The target here is an iron-sulfur cluster assembly accessory protein from a Chloroflexota bacterium, and the sequence shown may be only one domain of it. Proteins of this family help cells build iron-sulfur clusters.

Target sequence: MPLIFTERARAALKRLLDETEHEPGQVIRMRSDVHGHYHLVLGARQEDDQAVEHEGEVVLVIKASVGAHLAEHLRGAELDILETAEGPVLDVPKVQEGR

The binder is an antibody Fv, a heavy-chain and a light-chain variable domain. Each offers three binding loops, called H1 to H3 and L1 to L3. Residues are numbered straight along each chain, not by an antibody scheme.

Starting design: VH: QVQLVQSGAEVKKPGSSVKVSCKASGGNFIRSSIGWVRQAPGQGLEWVGSVLPIYGTTNYARKFQGRVTITADKSSNIAYMELTSLRFEDTAVYYCARREAPSPGLSVIGDDYDMEVWGQGTTVTVSS VL: QSALTQPPSASGSPGQSVTISCTGTYNDVIKYGDVSWYQQHAGKVPKLMIFEDSRRPSGVPDRFSGSKSGNTASLTVSGLQAEDEADYYCSSYAYDLNSLVFGGGTKLTVL

Backbone model:
């Protein structure tokens, strides 16, 4: 099941990419850290990444295994992006203890 | 460039508490998780827990829940790990660790390219 | 005991290749986690060698490679050199445990 992002989130990712100085070929990449938190970084698309598009442009890529696990947790709920004073952040429901 | 400097060695009695500090210099402290890993003499690495400074959110290994508190002071770039009700088996080297900060002048939260940075370790000895 | 199982030791001669395995003790710990590998020389702090299953940090030679198949991850050290003698630990985030987990470590000896 693919991850689902709100229209607001995809538009925010597009704005973030456009406003951030980056090299050709860089996109926003979602990573999990070793502590179970999610981060948005600039990076190149990797072979097995899933792509998220806004109006035909790739604005975010996600490692397929991370995306699949998060999608199962969300059970179809949409991911959002919140703008904060310290920058945009991924609005992900707290990861529940899995079974 | 990115460095984690920990507080000095501690000798503690059973039943007491210890608080280890981890000062970060360089990099993006607020957006990178600070994790704590320990290593008992002659043993492997064991995860204790983490904090994500931007939100103050924590995650603790079940073994330590109820005894550990991990915090971050965003204004000073210092993370702390406090372990209470110390036992002899808590004798270990305690490390803090995090990803290296992103390149200057560019990034959402950081570049995809990173290196995990480890503090020098803090030896905690629990003895009577 | 540990959610990740590694052989306790491995060995090879200079110039050879050695592969160290890391297997989840229950389903999906390795399959869905981002596997990292750490090198630790005696008396030193751990050093990240591999992250996101197969990526190398800057400064780590390409003779260190990581791979993953199913619930088993592998670290391969090719062109073995004396300085590769160290303990090696795998780690993965176990979503079912809501915890980072480490393997028990593998002592690599260069003969």
């Amino acid at each position: 099941m693919p991850l689902i992002f709100t229209e607001r989130a995809r538009a925010a990712l597009k704005r973030l990419l456009d406003e951030t100085e980056h090299e050709p070929g860089q996109v926003i990449r979602m990573r999990s850290d070793v502590h179970g938190h999610y981060h948005l970084v600039l990076g190149a698309r990797q072979e097995d990444d899933q792509a998220v598009e806004h109006e035909g442009e790739v604005v975010l890529v996600i490692k397929a295994s991370v995306g699949a696990h998060l999608a199962e947790h969300l059970r179809g709920a949409e991911l959002d992006i919140l703008e904060t004073a310290e920058g945009p952040v991924l609005d992900v429901p707290k990861v529940q203890e899995g079974r | 460039q990115v460095q984690l400097v920990q507080s000095g060695a501690e000798v503690k009695k059973p039943g007491s508490s210890v608080k280890v500090s981890c000062k970060a210099s360089g990099g993006n402290f607020i957006r990178s998780s600070i994790g704590w890993v320990r290593q008992a003499p002659g043993q492997g690495l064991e995860w204790v827990g983490s904090v994500l400074p931007i939100y103050g959110t924590t995650n603790y290994a079940r073994k330590f829940q109820g005894r550990v508190t991990i915090t971050a002071d965003k204004s000073s770039n210092i993370a702390y790990m406090e372990l209470t009700s110390l036992r002899f088996e808590d004798t270990a080297v305690y490390y803090c660790a995090r990803r290296e900060a992103p390149s200057p002048g560019l990034s959402v939260i950081g570049d995809d390219y990173d290196m995990e940075v480890w503090g020098q370790g803090t030896t905690v000895t629990v003895s009577s | 005991q540990s959610a990740l199982t590694q052989p306790p030791s491995a060995s090879g001669s200079p110039g050879q290749s050695v592969t160290i395995s890391c297997t989840g003790t229950y389903n999906d710990v390795i399959k869905y986690g981002d596997v990292s590998w750490y090198q630790q020389h005696a008396g030193k702090v751990p050093k990240l060698m591999i992250f996101e299953d197969s990526r190398r940090p800057s400064g780590v030679p390409d003779r260190f490679s990581g791979s993953k198949s199913g619930n088993t991850a592998s670290l391969t050290v090719s062109g073995l050199q004396a300085e590769d003698e160290a303990d090696y630990y795998c780690s993965s985030y176990a979503y079912d445990l809501n915890s980072l987990v480490f393997g028990g470590g593998t002592k690599l000896t260069v003969l």

The model cannot settle how this starting design sits on the target, so none of its contacts can be read with trust. Everything below, structures and rankings alike, comes from computation; no experiment has checked any of it. Each step edits the best design so far and is compared with it.

## Step 1: heavy-chain Gly110 and light-chain Asp34

The edits are Gly110Asn in heavy-chain loop H3 and Asp34Gly in light-chain loop L1. The pair ranks worse, so neither is kept. One edit gives a flexible position a polar side chain, and the other removes a negative charge. With no trustworthy placement before or after, the contacts cannot say which matters.

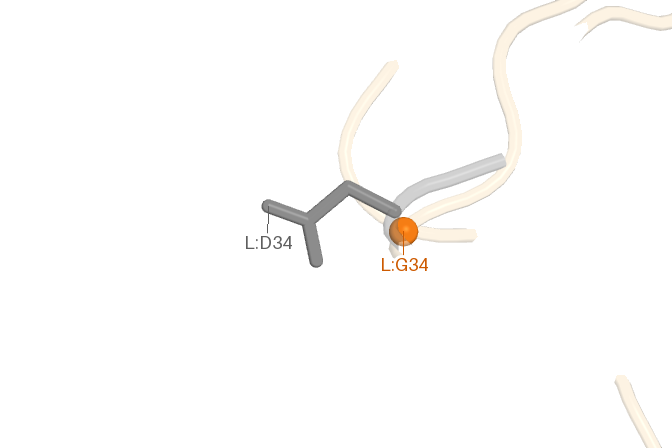
Light-chain Asp34Gly, with the old side chain in gray and the new residue in orange; no target residue is close enough to be drawn in blue. The close-ups each come from a single predicted structure, whose polar contacts are dashed; the text counts only contacts that most of the models share.

## Step 2: heavy-chain Ser33 and light-chain Leu100

Heavy-chain Ser33Lys puts a long positive side chain in H1, while light-chain Leu100Phe puts an aromatic ring in L3. By the model, this version is less likely to bind, and the best design so far stays as it is. The placement remains unsettled, so the drop has no visible cause at the interface.

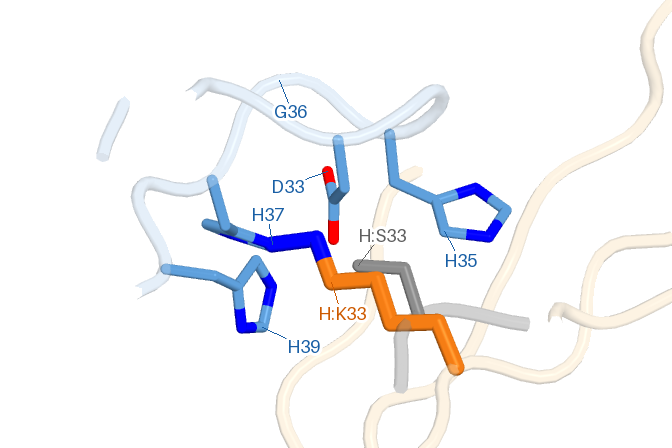
Heavy-chain Ser33Lys, drawn with target residues Asp33, His35, Gly36, His37 and His39.

## Step 3: heavy-chain Ser33 and Asp111

Ser33 is edited again, now as Ser33Arg, together with Asp111Ala in H3. Together they add a positive charge and remove a negative one. The change is expected to hurt, and both edits are dropped. No dependable contacts appear, and the two effects cannot be separated.

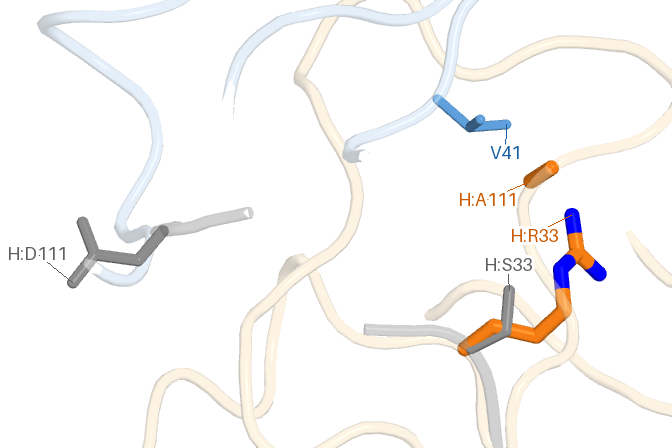
Heavy-chain Ser33Arg and Asp111Ala, with the old binder laid onto the new pose and target residue Val41 drawn.

## Step 4: light-chain Asp34 and Tyr93

Both edits are in the light chain: Asp34Pro in L1 and Tyr93Phe in L3. Predicted affinity is lower, and neither edit goes forward. Proline stiffens the chain and carries no charge, while phenylalanine keeps tyrosine's ring but loses its hydroxyl. Either could matter, but there is still no reliable contact to judge by.

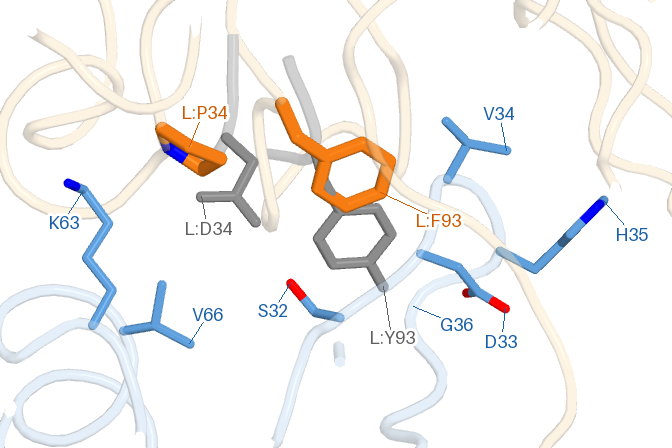
Light-chain Tyr93Phe and Asp34Pro, drawn with target residues Ser32, Asp33, Val34, His35, Gly36, Lys63 and Val66.

## Step 5: heavy-chain Ser33, Ile109 and Asp111

Three heavy-chain edits come together: Ser33Arg in H1, then Ile109Val and Asp111Lys in H3. The combination ranks lower, and the best design so far is unchanged. Ile109Val only trims a greasy side chain, whereas Asp111Lys reverses a charge. The model still finds no dependable placement, so the loss cannot be assigned.

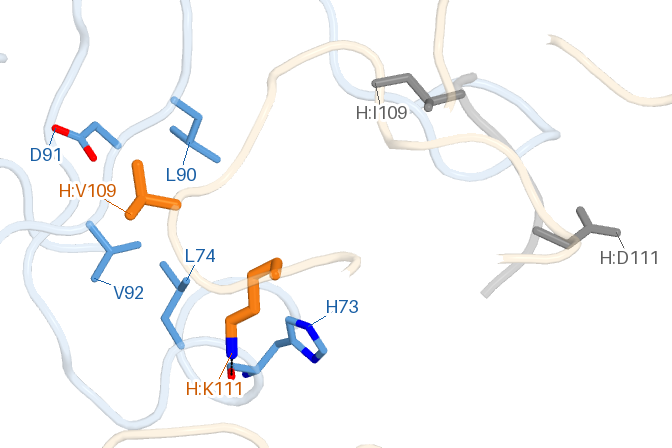
Heavy-chain Ile109Val and Asp111Lys, with the old binder laid onto the new pose and target residues His73, Leu74, Leu90, Asp91 and Val92 drawn.

## Step 6: heavy-chain Arg31, Ser33 and Ser50

Arg31His and Ser33Asn alter H1, and Ser50Gln lengthens a small side chain in H2. The model expects these edits to hurt, so all three are set aside. Each new residue is polar, which shows that polarity alone is not enough to raise the ranking. The contacts offer no further explanation.

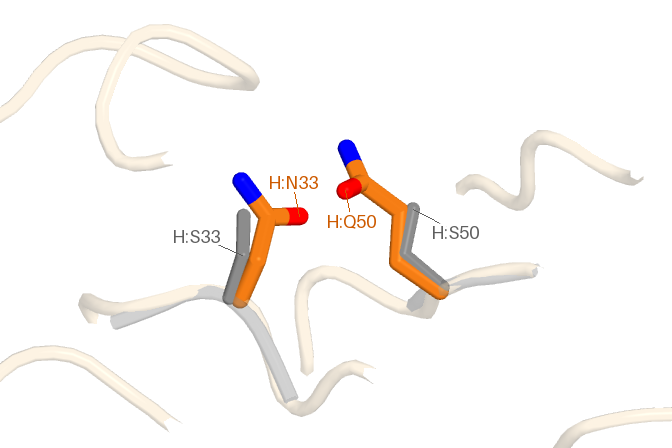
Heavy-chain Ser33Asn and Ser50Gln, with the old binder laid onto the new pose; no target residue is close enough to be drawn.

## Step 7: heavy-chain Leu106 and Asp114, light-chain Asp96

Heavy-chain Leu106Gly and Asp114Ser both fall in H3, and light-chain Asp96Leu falls in L3. This set ranks worse and is not carried forward. It strips away one greasy side chain and two negative charges, adding a greasy one elsewhere. Which change costs most is unknown, because the binder still has no settled position.

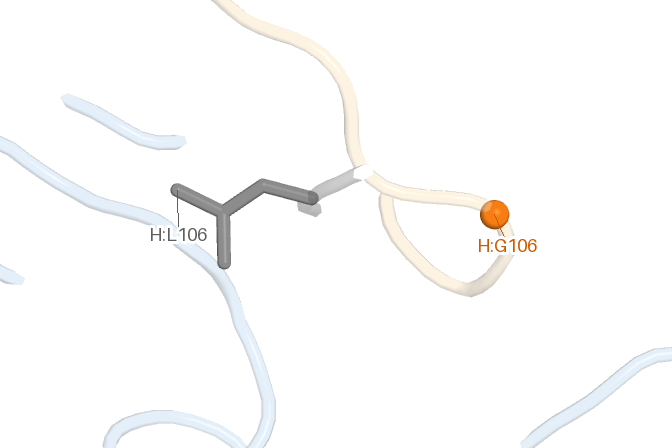
Heavy-chain Leu106Gly, with the old binder laid onto the new pose; no target residue is close enough to be drawn.

## Step 8: heavy-chain Ser33 and Asn59, light-chain Tyr95

Heavy-chain Ser33Asn returns, joined by Asn59Leu in H2 and light-chain Tyr95Met in L3. By the model, the result is less likely to bind, and the edits are discarded. Methionine is greasy but lacks tyrosine's ring and hydroxyl. Whether that loss drives the outcome cannot be read from the unsettled placement.

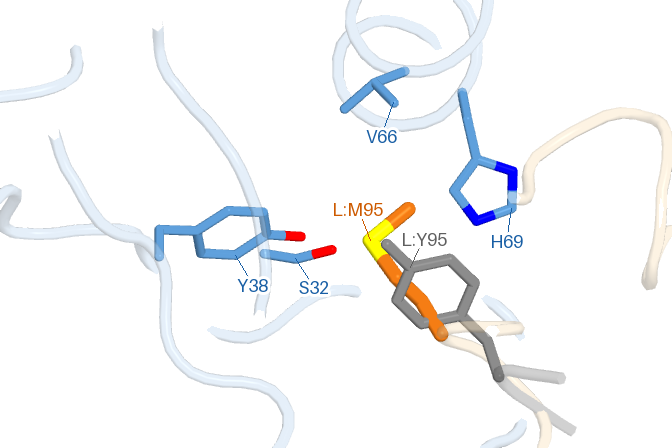
Light-chain Tyr95Met, with the old binder laid onto the new pose and target residues Ser32, Tyr38, Val66 and His69 drawn.

## Step 9: heavy-chain Tyr55 and Ile109

Tyr55Thr shrinks a large aromatic side chain in H2, and Ile109Leu swaps one greasy residue for another in H3. The pair ranks far better and becomes the best design so far.

The interface can now be read. Thr55 rests against the target's Val89, and Leu109 against its Leu42. A plausible reason is that these modest side chains suit greasy neighbors, but the two edits arrive together and share the credit.

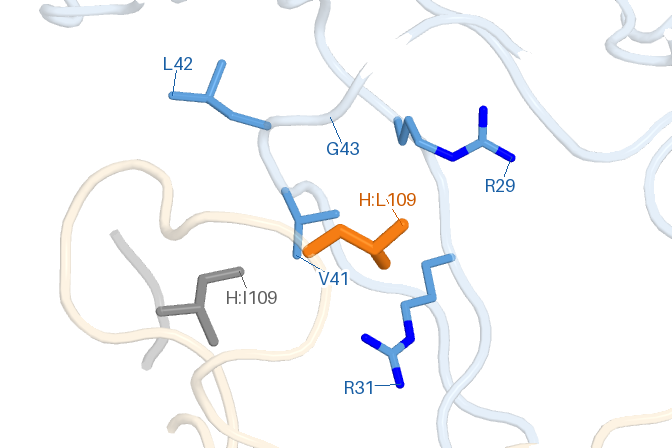
Heavy-chain Ile109Leu, with the old binder laid onto the new pose and target residues Arg29, Arg31, Val41, Leu42 and Gly43 drawn.

## Step 10: heavy-chain Val51 and Ser107, light-chain Ser36 and Asp96

The heavy-chain edits are Val51Ile in H2 and Ser107Thr in H3; the light-chain edits are Ser36Pro in L1 and Asp96Glu in L3. Predicted affinity is much lower, and none is kept.

Ile51 has the same slight contact with the target's His37 that Val51 had, and residue 107 touches nothing steadily in either form. Pro36 loses a glancing contact with Val34, and light-chain Tyr93, though unedited, loses its packing on Gly36. Asp96 had sat near the target's Glu72, an unfavorable pairing of negative charges, and Glu96 no longer does. These small shifts do not account for so large a drop.

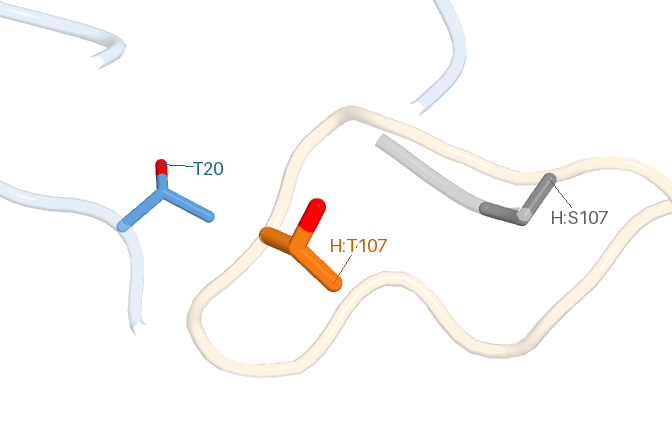
Heavy-chain Ser107Thr, with the old binder laid onto the new pose and target residue Thr20 drawn.

## Step 11: heavy-chain Thr55, Thr57 and Leu109, light-chain Asp34

The heavy chain takes three positive residues, Thr55Lys, Thr57Arg and Leu109Lys, and the light chain takes Asp34Ser. This version ranks worse, so the previous best remains.

There are real gains: Lys55 still packs against Val89 and adds a salt bridge to the target's Asp91. Arg57 packs on His37 and Lys94 and bonds to the backbone of Val92, though it also crowds Lys94's like charge. Lys109 finds a salt bridge with Glu23 but gives up Leu42. Light-chain residue 34 trades a faint touch on Lys63 for one on Ser32. Perhaps the new charge pairs do not repay the lost greasy contact at 109.

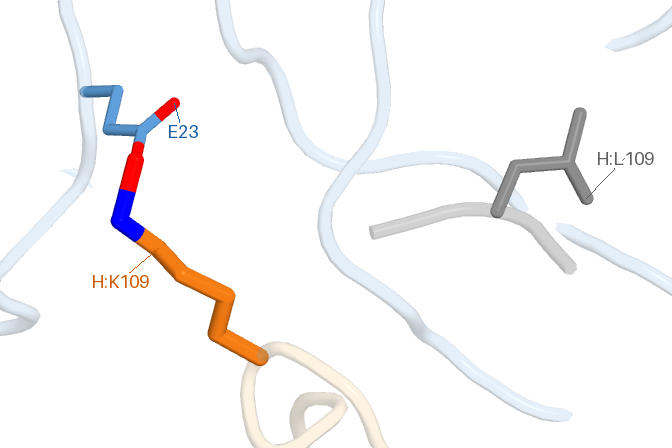
Heavy-chain Leu109Lys, with the old binder laid onto the new pose and target residue Glu23 drawn.

## Step 12: heavy-chain Arg99, Ser107 and Tyr113

All three edits are in H3: Arg99Glu, Ser107Arg and Tyr113Ser. Together they are expected to help, and this becomes the best design so far.

Arg99 had packed on the target's Val34. Glu99 instead forms a salt bridge with Arg31, although it also sits against Asp33, whose charge matches its own. Arg107 makes no steady contact, and Ser113 keeps only a trace of Tyr113's packing on Arg31. Nearby, unedited Asp112 gains a salt bridge with Arg29 and packs on Val41 and Gly43. Better charge matching with the target's arginines is a likely reason, shared across the set.

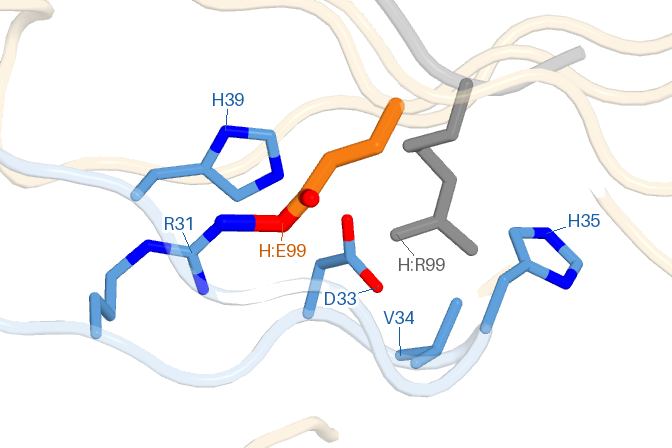
Heavy-chain Arg99Glu, drawn with target residues Arg31, Asp33, Val34, His35 and His39.

## Step 13: heavy-chain Ile30 and Ala101, light-chain Tyr93 and Asp96

Heavy-chain Ile30Ser and Ala101Ser join light-chain Tyr93Gly and Asp96Ser. The four-edit design ranks better and is carried forward whole.

In H1, Ile30 had packed on the target's Glu86; Ser30 hydrogen-bonds to it, a more natural match for a charged residue. In L3, Asp96 had only grazed His69 and His73. Ser96 packs on both and hydrogen-bonds to His69 through both its side chain and its backbone. Gly93 gives up Tyr93's packing on His35 and Gly36, and Ser101 touches nothing steadily. Some unedited heavy-chain contacts with His35 and His39 also disappear, so the gain is a balance.

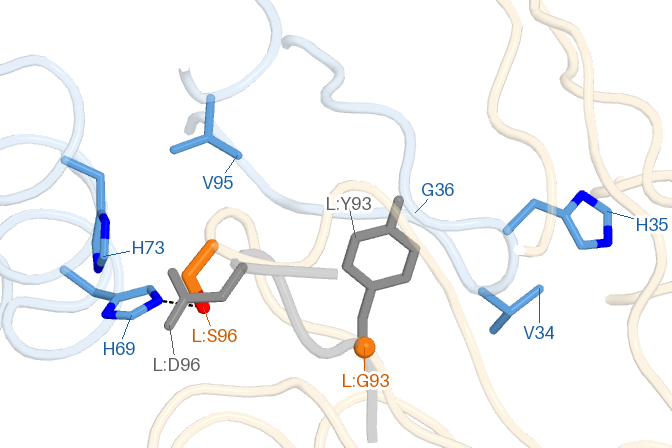
Light-chain Asp96Ser and Tyr93Gly, drawn with target residues Val34, His35, Gly36, His69, His73 and Val95.

## Step 14: heavy-chain Ser33, Leu109 and Asp112

Ser33Asn edits H1, while Leu109Glu and Asp112Leu edit H3. The design ranks far worse, and the best one so far stands.

Asn33 keeps a hydrogen bond to Asp33 but loses those to His35. Leu109 had filled a greasy patch of Leu16, Ile28, Leu40 and Leu42, beside Thr20; Glu109 leaves it for salt bridges with Arg29 and Arg31. Leu112 loses Asp112's salt bridge with Arg29 and touches nothing steadily. Losing the greasy contact and the Asp112 charge pair probably hurts, but the edits are not tested apart.

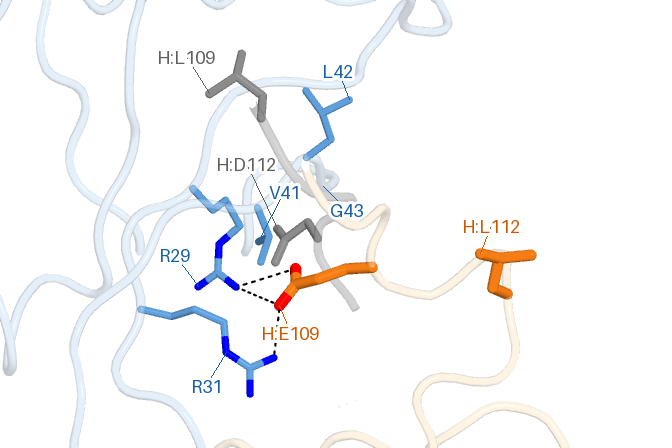
Heavy-chain Leu109Glu and Asp112Leu, with the old binder laid onto the new pose and target residues Arg29, Arg31, Val41, Leu42 and Gly43 drawn.

## Step 15: heavy-chain Thr58 and light-chain Ser36

Heavy-chain Thr58Glu puts a negative charge in H2, and light-chain Ser36Thr adds a little bulk in L1. The ranking is essentially unchanged, so the edits are not adopted.

Residue 58 bonds to the target's Lys94 through its own backbone, and that bond survives the edit. Glu58's side chain shows no salt bridge to Lys94, despite the opposite charges. Thr36 packs more firmly on Val34 than Ser36 did, with no overall benefit.

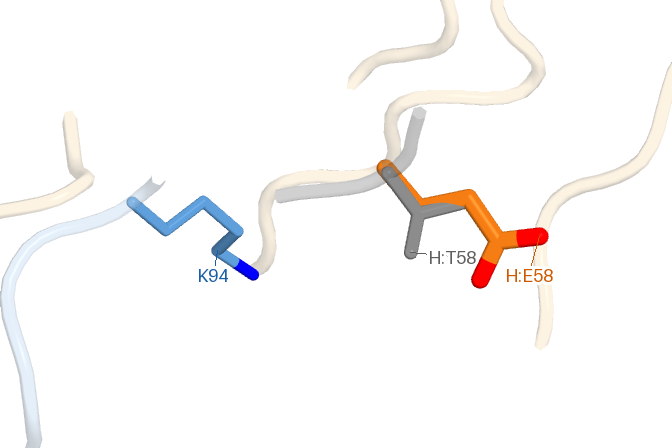
Heavy-chain Thr58Glu, drawn with target residue Lys94.

## Step 16: heavy-chain Arg31 and Ser50, light-chain Leu100

The edits are heavy-chain Arg31Gln in H1 and Ser50Arg in H2, with light-chain Leu100Gln in L3. By the model, this design is much less likely to bind, and it is set aside.

Arg31 had bonded to the target's backbone at Glu86 and Pro88; Gln31 keeps only Glu86. Arg50 still reaches His37 but loses Ser50's bond to the backbone of His35. Gln100 actually gains hydrogen bonds, to His35 and to the backbone of Val34. The whole binder shifts, however, and Leu109 loses Thr20. The larger Arg50 may be hard to fit, though the contacts cannot prove it.

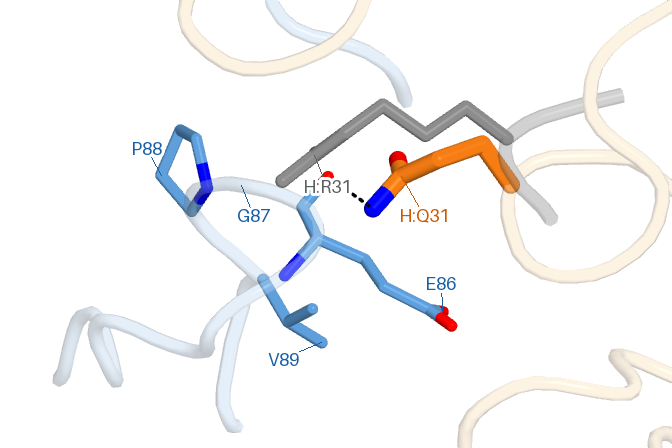
Heavy-chain Arg31Gln, drawn with target residues Glu86, Gly87, Pro88 and Val89.

## Step 17: heavy-chain Ser50, Thr57 and Glu99

Ser50Asn and Thr57Asn alter H2, and Glu99Leu alters H3. Predicted affinity falls sharply, and all three edits are left out.

Asn50 keeps both of Ser50's hydrogen bonds and adds packing on His35 and His37, so its own contacts do not explain the fall. Asn57 nearly loses His37. Leu99 packs on Asp33 and His39, escaping the like charge of Asp33 but placing a greasy side chain against a charged one. Elsewhere, Thr55 loses Val89, and Leu109 loses Thr20 and Ile28. That weakened greasy contact is a likely part of the cost.

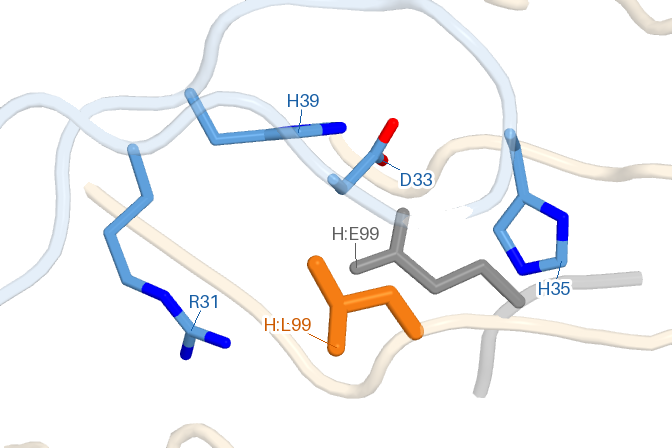
Heavy-chain Glu99Leu, drawn with target residues Arg31, Asp33, His35 and His39.

## Step 18: heavy-chain Arg31, light-chain Asp34 and Asn98

Heavy-chain Arg31Leu comes with light-chain Asp34Asn in L1 and Asn98Pro in L3. The trio ranks far worse, and none of it is kept.

Leu31 cannot replace Arg31's hydrogen bonds to the backbone of Glu86 and Pro88, and only brushes the area. Asn34 lacks the charge for Asp34's salt bridge with Lys63. Pro98 loses the bond to Val95's backbone and packs on Glu97 instead. Glu99 regains its salt bridge with Arg31 of the target, but three lost polar contacts plausibly outweigh it.

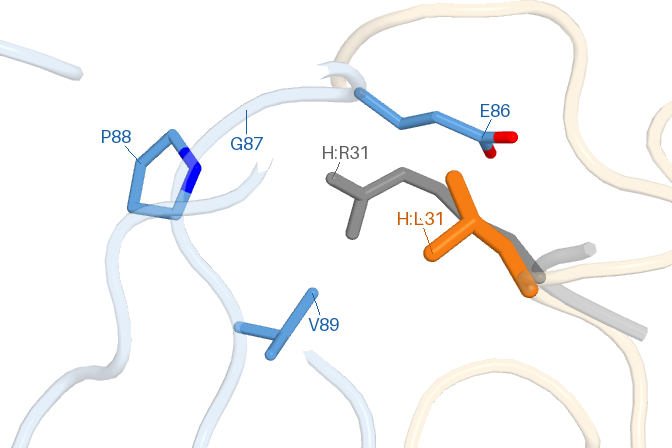
Heavy-chain Arg31Leu, drawn with target residues Glu86, Gly87, Pro88 and Val89.

## The final design and what this target wants

The best design overall is the one from step 13. It ranks far better than the start, and its predicted placement is confident.

Final design: VH: QVQLVQSGAEVKKPGSSVKVSCKASGGNFSRSSIGWVRQAPGQGLEWVGSVLPITGTTNYARKFQGRVTITADKSSNIAYMELTSLRFEDTAVYYCAREESPSPGLRVLGDDSDMEVWGQGTTVTVSS VL: QSALTQPPSASGSPGQSVTISCTGTYNDVIKYGDVSWYQQHAGKVPKLMIFEDSRRPSGVPDRFSGSKSGNTASLTVSGLQAEDEADYYCSSGAYSLNSLVFGGGTKLTVL

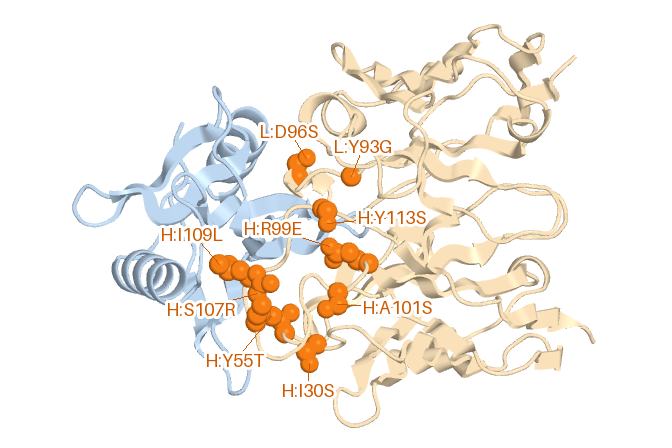
The whole final complex, with the target in pale blue, the binder in pale orange, and the side chains that differ from the start as orange spheres.

The predictions favor a greasy side chain at heavy-chain 109, where leucine fills the patch around the target's Leu16, Ile28, Leu40 and Leu42. Lysine and glutamate there each find a salt bridge, yet both come in lower-ranked sets. Beside that patch, the target's Arg29 and Arg31 call for acids: heavy-chain Asp112 and Asp114 and light-chain Glu52 supply them. Heavy-chain Glu99 belongs to a favored set too, but its closeness to Asp33 makes its role less certain.

Around the target's histidines, small polar residues look best. Heavy-chain Ser33 and Ser50 bond at His35 and His37, and every larger replacement tried arrives in a lower-ranked set. Heavy-chain Arg31 suits the exposed backbone at Glu86 and Pro88, and Thr55 sits well against Val89.

On the light chain, Asp34 pairs with Lys63, Ser96 bonds to His69, and Asn98 holds the backbone of Val95. Tyr95 packs broadly, from Tyr38 to Val95.

What to avoid, then, is charge in the greasy patch, a greasy residue in place of Asp112, and bulk at heavy-chain 33 or 50. Since every step combines edits, these are preferences of the model, and single-edit tests would be needed to confirm each one.